Scientist: The target is a Mut7-C RNAse domain-containing protein from Thermoprotei, possibly just one domain of it. What does the site look like?

Colleague: It spans helix, strand and loop, mixing aromatic and other nonpolar side chains with several positive charges. All structures and binding outcomes here are computed rather than measured.

Scientist: Here is the target sequence: MASSPKPKFCVDAMLGKLARYLRLLGYDTLYFKDVEDEEILSKCLEETRTVVSRDRGLCKKAIDLNIPIVCFNRSMSTSRLLSCLKDIGLIELNFDPVSSRCPLCNGELVPTQNPPISYGYKRERTYYVCKNCGMIYWVGRHMSTIKRTLGEARVESC

And here is the starting 66-residue minibinder: NMSEEERKAELELLREELKKLKKLMKELKELAKSSSGDVKEVYEEHYEDAKEDAKEMEEKIKALMQ

Structure prediction before any mutation:
């Protein structure tokens, strides 16, 4: 039985931390800074992406063009924003490092058993490397902040 | 039940791993200083995680020396 493909996102400059979390959750997410609205919208339409924005101008243009969009009209914590996207059915809050994307560049993360020598101080740890930018990641204590944010998002209402 | 030989081997391994970890912490601190934005934040997160790992290794070393 085939499943629906995961949604893809375009996220404007105001929501950079949200973009990182969406990537960690495995969603293909473009993050735009210093890009004209028309270029953002053209890319999102071309690639069948949902716009997520706090910019009223971009939101109005997306609505006028009938491009899928989620508009936030006030500042919110990242956990609240994630809760909102979950509540409308666009995302799930299941974190799986195997299916995560690079939070910095949206690239594919792949597991490695041979991390760079400087990271090899803990032999039994699984490391992930981004195929695009080369940044290395692992599930450690810095992931506890991420897990806490996801946990808050699961129990919060939009 | 750990033999004296096993204890000495584990202690030596932990000391070597701690040496590597402290080297990584220095590298991460320099990378964070020379970076900005999200990249800096990632290196800072790596540094804090490595720092807690170092504390755990130091505690294990101390326990094995008793």
């Amino acid at each position: 039985m085939a499943s629906s493909p995961k949604p893809k996102f375009c996220v404007d400059a105001m929501l950079g931390k949200l973009a990182r979390y969406l990537r960690l959750l495995g969603y293909d997410t473009l993050y735009f800074k210093d890009v004209e609205d028309e270029e953002i919208l053209s890319k999102c339409l071309e690639e069948t992406r949902t716009v997520v924005s706090r910019d009223r101008g971009l939101c109005k243009k997306a609505i006028d063009l009938n491009i899928p969009i989620v508009c936030f009209n006030r500042s919110m914590s990242t956990s609240r924003l994630l809760s909102c996207l979950k509540d409308i059915g666009l995302i799930e809050l299941n974190f799986d490092p195997v299916s995560s994307r690079c939070p910095l560049c949206n690239g594919e993360l792949v597991p490695t058993q041979n991390p760079p020598i400087s990271y090899g101080y803990k032999r039994e740890r699984t490391y992930y490397v981004c195929k695009n930018c080369g940044m290395i990641y692992w599930v450690g204590r810095h992931m506890s902040t991420i897990k806490r944010t996801l946990g808050e998002a699961r129990v919060e209402s939009c | 039940n750990m033999s004296e030989e096993e204890r000495k081997a584990e202690l030596e391994l932990l000391r070597e791993e701690l040496k590597k970890l402290k080297k990584l912490m220095k590298e991460l601190k320099e990378l964070a200083k020379s970076s900005s934005g999200d990249v800096k934040e990632v290196y800072e997160e790596h540094y804090e995680d490595a720092k807690e790992d170092a504390k755990e290794m130091e505690e294990k070393i101390k326990a094995l020396m008793q």

Each design mutates the parent, meaning the best binder so far. Is L28K with D38E an improvement?

Colleague: No, it is predicted to be a large regression. In the parent, L28 on helix 1 grazes target Y119, and D38 on helix 2 forms a salt bridge with target R20. The variant has no reliable pose, and neither mutation can be singled out.

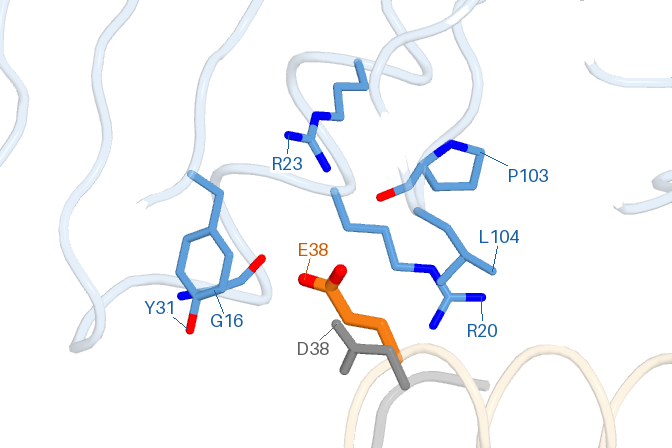
D38E near target R20 and L104, with the old side chain gray, the new one orange and target residues blue. Here and below, any dashes link polar atoms that lie close in one sampled model; some don't hold up in repeat predictions, and the text doesn't count them.

Scientist: How does E17Y with H46F bind compared with the parent?

Colleague: Far more weakly, by prediction. Binder E17 pairs with target R123, while binder H46 lies against target W138 and hydrogen-bonds to the I136 backbone. The new rings cannot reproduce that charge pair or hydrogen bond, which may explain why no dependable pose emerges.

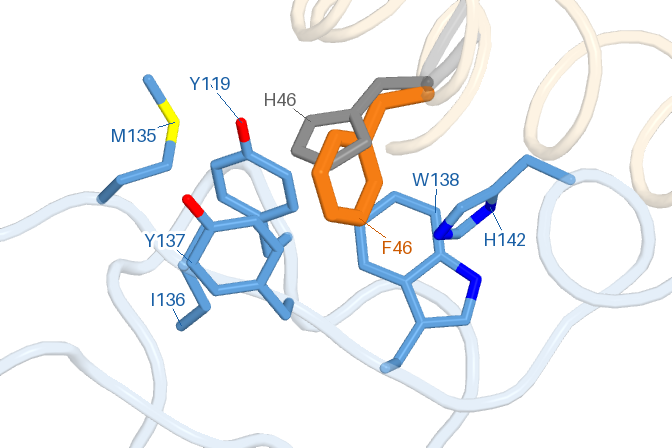
H46F, laid onto the parent's pose, near target I136 and W138.

Scientist: How does L24F with E56R alter recognition of the target?

Colleague: Predicted recognition worsens sharply. Binder L24 nestles against target S118, Y119 and Y121, and binder E56 pairs with target R141. The pose becomes uncertain, but phenylalanine might crowd the first patch, and arginine might repel R141.

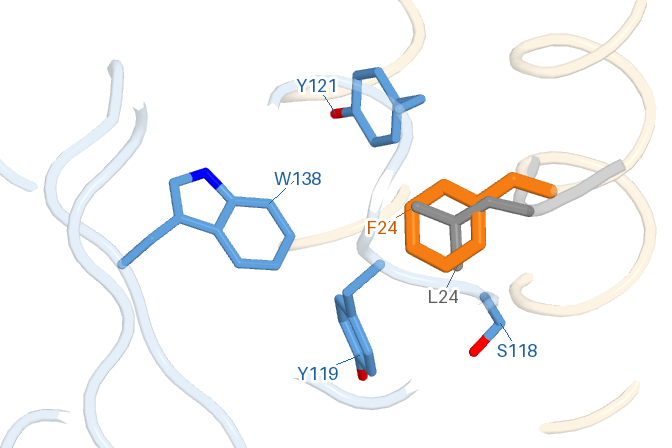
L24F near target S118, Y119 and Y121.

Scientist: Would L13W with V39Y outcompete the parent?

Colleague: No, it is expected to lose. Binder L13 rests on target R123, and binder V39 on target L104. Both replacements are much bulkier and may not fit, though there is no trustworthy pose to show it.

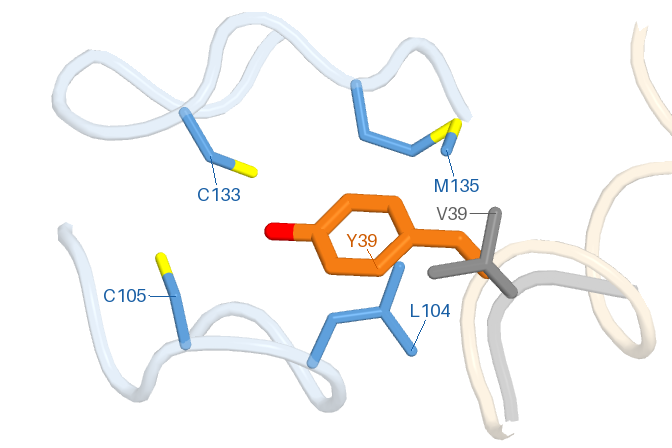
V39Y near target L104 and M135.

Scientist: Would you expect H46Q with D49Y to destabilise the complex?

Colleague: Yes, the model suggests so. Besides replacing the binder's histidine, it removes D49, which hydrogen-bonds to target W138 and the R141 backbone and pairs with R141's charge. Losing that network could matter, but the variant's placement is unresolved.

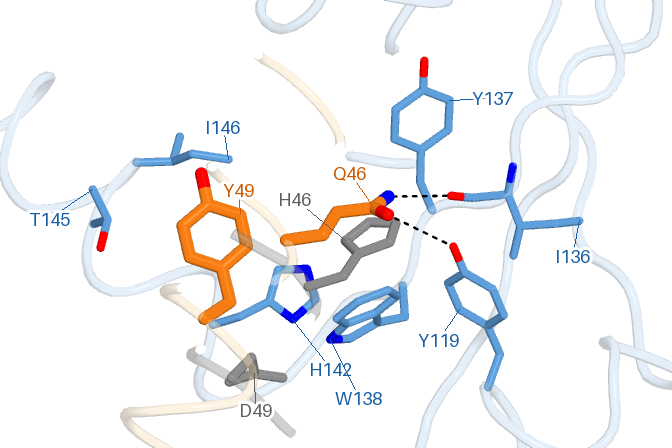
H46Q and D49Y near target I136, W138 and H142.

Scientist: What do L24Y and L28Y together do to complex formation?

Colleague: It is predicted to be disfavoured. Both binder leucines face target Y119, L28 only marginally. Two tyrosines may be too bulky there, although no convincing pose is available to check.

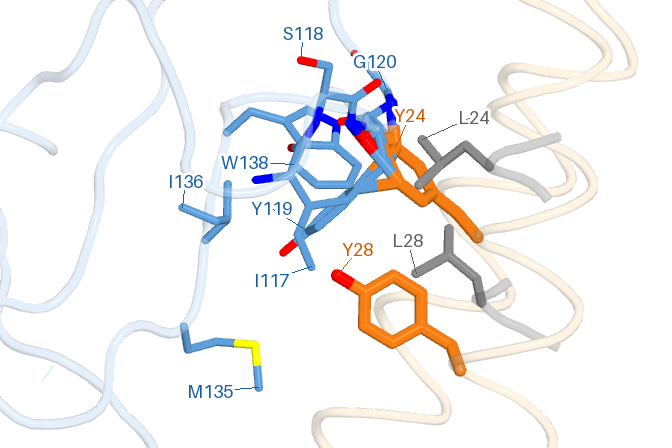
L24Y and L28Y near target S118 and Y119.

Scientist: Does Y43W improve binding?

Colleague: No, the prediction is a regression. Binder Y43 lies against target M135, and with tryptophan the pose is in doubt. The larger ring perhaps suits that space less well.

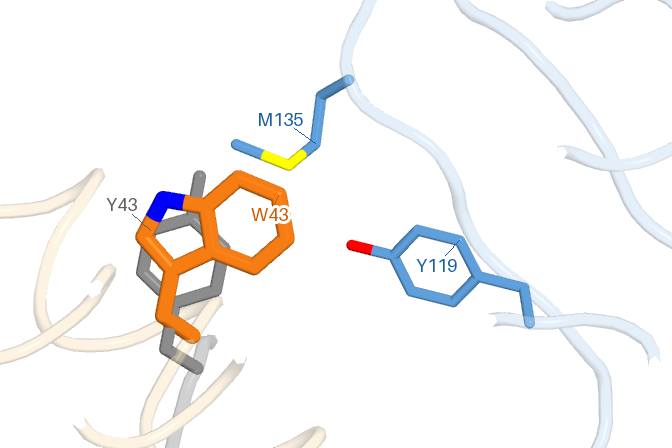
Y43W near target Y119 and M135.

Scientist: How does L21A compare with the parent?

Colleague: It is predicted to bind more tightly, and becomes the new parent. Alanine on helix 1 still touches target Y121, as leucine does. Binder A50 now reaches Y121 too, and binder E17 gains a hydrogen bond to the target's R123 backbone, though binder D49 loses its bond to W138. The smaller side chain may let Y121 settle between the helices.

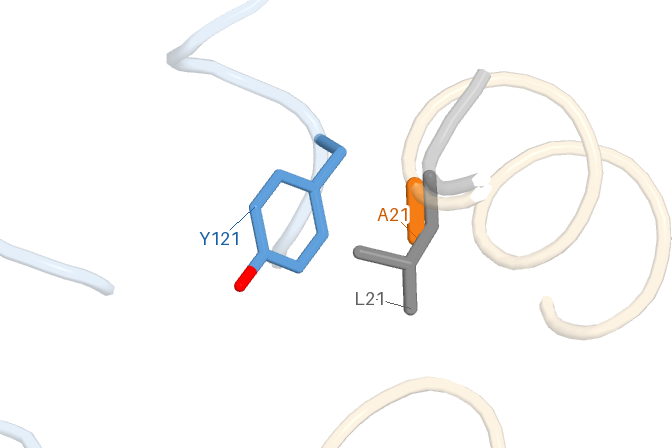
L21A beside target Y121.

Scientist: What happens to recognition with L24Y and D38M?

Colleague: It worsens greatly in the prediction, leaving no credible pose. An aromatic ring again replaces binder L24, while methionine removes the charge of binder D38, which only brushes target R20 and L104 in this parent. Either could be responsible.

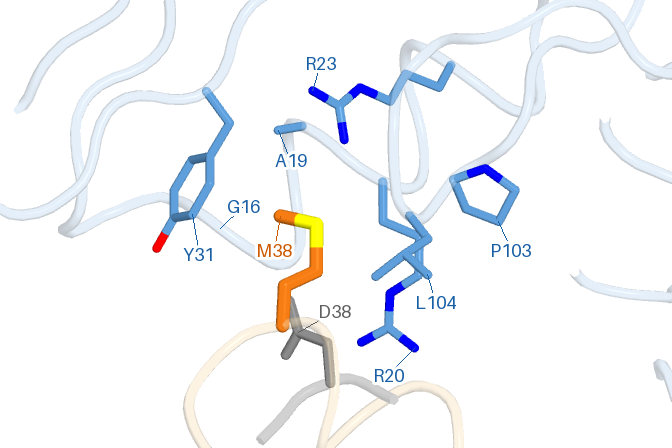
D38M near target R20 and L104.

Scientist: Would K23I outcompete the parent?

Colleague: Plausibly not; they are predicted to be evenly matched, so the parent stays. Neither lysine nor isoleucine at this helix 1 position keeps a lasting contact with the target.

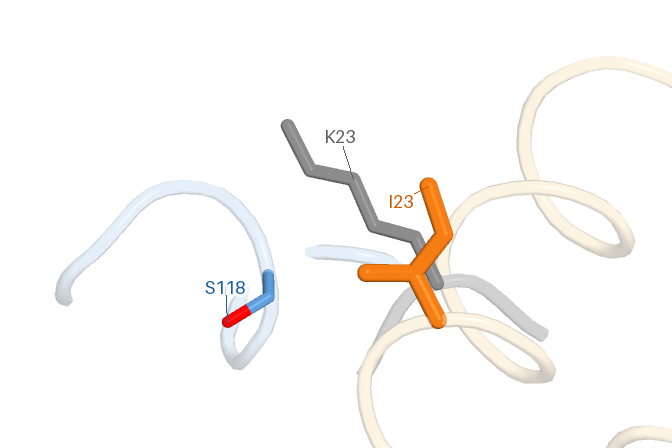
K23I with target S118.

Scientist: Would E41Y destabilise the complex?

Colleague: No, predicted stability stays about the same, and the mutation is not kept. Binder E41 forms a salt bridge with target R20, whereas tyrosine finds no regular partner. That bridge appears dispensable.

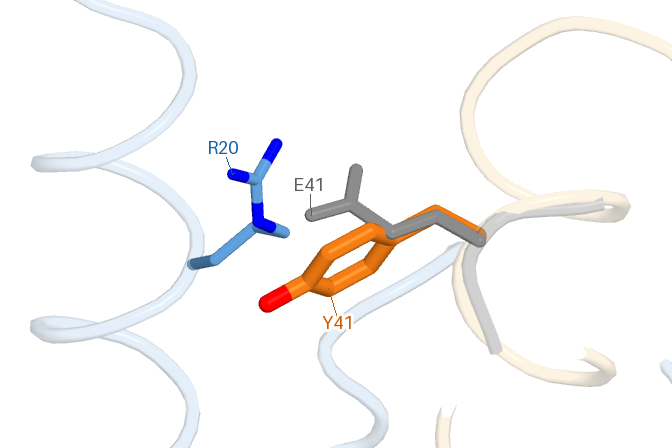
E41Y near target R20.

Scientist: What about complex formation when E41Y is combined with H46V?

Colleague: It is predicted to be strongly disfavoured, with no reliable pose. Since E41Y alone is neutral, suspicion falls on H46V. The binder's histidine touches target M135 and W138 and hydrogen-bonds to the I136 backbone; valine is shorter and nonpolar.

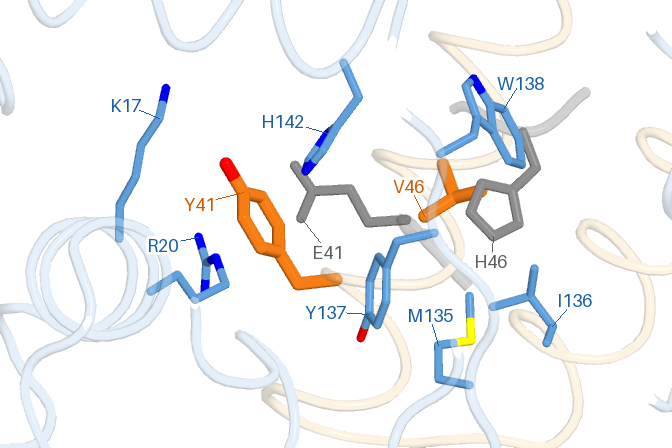
H46V and E41Y near target R20, I136 and W138.

Scientist: Is D53T an improvement?

Colleague: No, a large predicted regression. Binder D53, on helix 2, hydrogen-bonds to target Y121 and forms salt bridges with K122 and R125. The variant cannot be placed with confidence, plausibly because neutral threonine leaves that positive cluster without its partner.

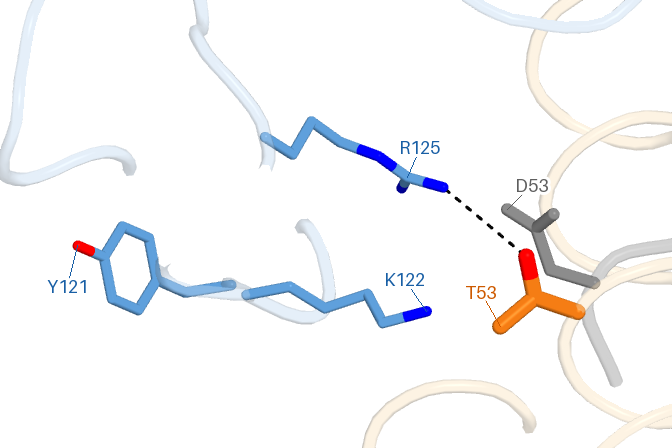
D53T near target Y121, K122 and R125.

Scientist: How does E17D with A50V bind relative to the parent?

Colleague: Far more tightly, by prediction, so both mutations carry forward. Binder D17 keeps the Y121 contact and R123 salt bridge, though not the backbone hydrogen bond. Binder V50 touches target W138 as well as Y121, perhaps filling a gap that alanine leaves.

Elsewhere, binder D49 regains its bond to target W138 and adds a backbone bond to R141, and binder K20 meets target S118. Binder E10 and L13 let go of target R123, and binder E45 of H142. The credit cannot be divided between the mutations.

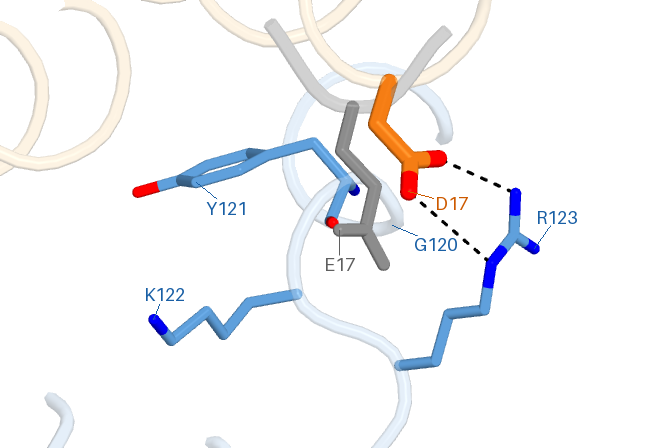
E17D near target Y121 and R123.

Scientist: How does D17Q with D38E alter recognition?

Colleague: Predicted recognition is much worse. Binder Q17 still touches target Y121 but loses the R123 salt bridge. Binder E38 gives up target R20 and only skims P103 and L104. With two charge pairs gone, this design alone cannot say which matters.

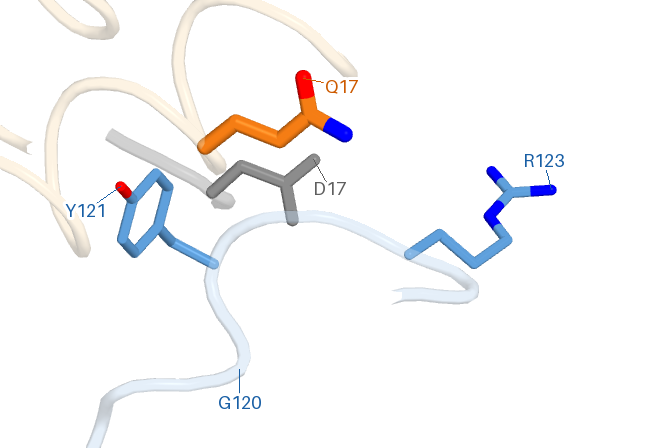
D17Q near target Y121 and R123.

Scientist: Would L24Q with E27D outcompete the parent?

Colleague: No, it is expected to lose by a wide margin. Binder Q24 keeps target Y119 and Y121 but loses S118, and the shorter D27 drops E27's hydrogen bond to that serine. Binder K20 also leaves S118, suggesting this part of helix 1 loosens.

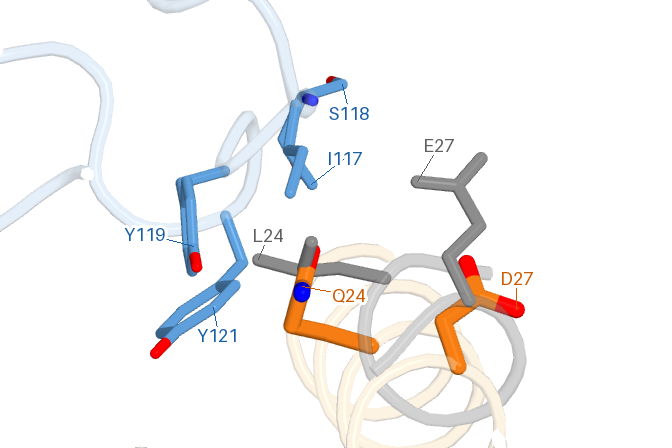
L24Q and E27D near target S118, Y119 and Y121.

Scientist: Would A21I with D53N destabilise the complex?

Colleague: Yes, severely in the prediction, and no dependable pose remains. Isoleucine restores bulk beside target Y121, while asparagine removes the binder charge that pairs with target K122, R125 and R141. Both are plausible causes.

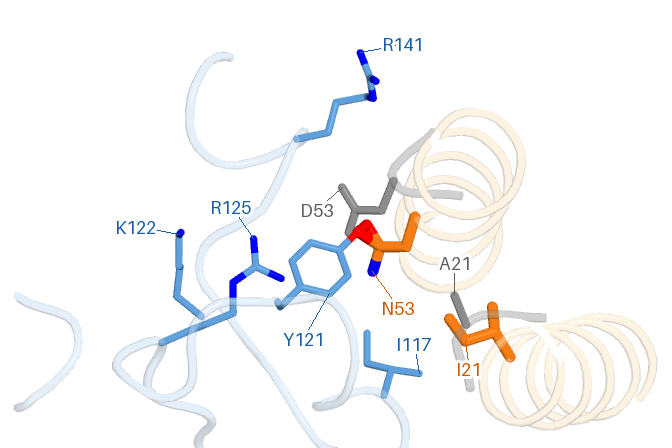
A21I and D53N near target Y121, K122, R125 and R141.

Scientist: What does D38E alone do to complex formation?

Colleague: It is predicted to leave it essentially unaffected, so D38 stays. Binder E38 trades the salt bridge with target R20 for glancing contacts with G16, P103 and L104. Again, a bridge to R20 seems expendable.

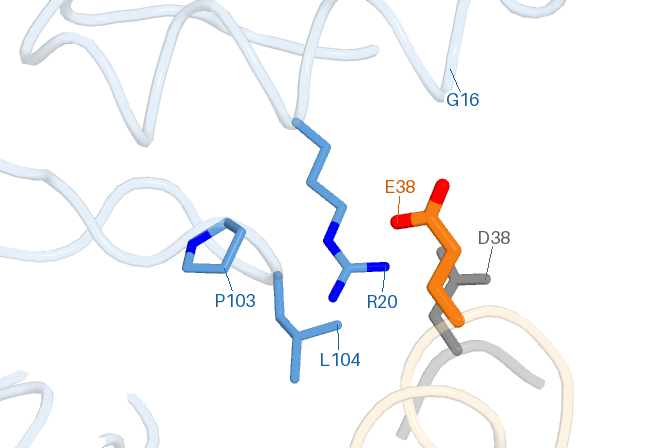
D38E near target G16, R20, P103 and L104.

Scientist: Does D17Q alone improve binding?

Colleague: No, it is a large predicted regression. The binder's glutamine loses the salt bridge to target R123 and only grazes Y121 and K122. Binder K20 leaves S118 and D49 loses a backbone bond to R141, although H46 regains its bond to I136. This mutation is enough to account for the earlier loss alongside D38E, and suggests the negative charge matters here.

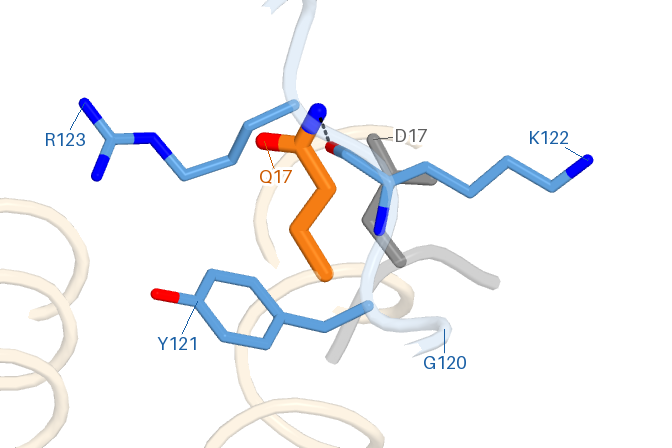
D17Q near target Y121, K122 and R123.

Scientist: Which design is best overall?

Colleague: The one carrying E17D, L21A and A50V, which has a confidently modelled interface and is predicted to bind far better than the start. Its sequence is: NMSEEERKAELELLREDLKKAKKLMKELKELAKSSSGDVKEVYEEHYEDVKEDAKEMEEKIKALMQ

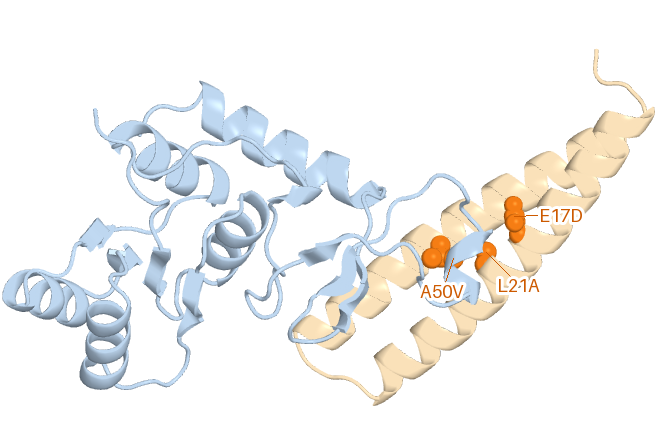
The final complex, with the target pale blue, the binder pale orange and side chains that differ from the start as orange spheres.

Scientist: So what does this target want from a binder?

Colleague: The predictions favour compact nonpolar side chains around target Y121: alanine at binder position 21 and valine at 50, the latter seen only together with D17. They also favour acids facing the target's positive residues: D17 for R123, D53 for K122, R125 and R141, and probably D49 for R141 and W138.

They support keeping binder Y43 against target M135 and H46 against W138, and L24 against the target's tyrosines, though L24 is only ever changed in pairs. Binder position 23 looks tolerant, and either salt bridge to target R20 can go individually. The changes to avoid are neutralising binder position 17 or 53 and, more tentatively, putting larger aromatic rings into spots that are already well packed.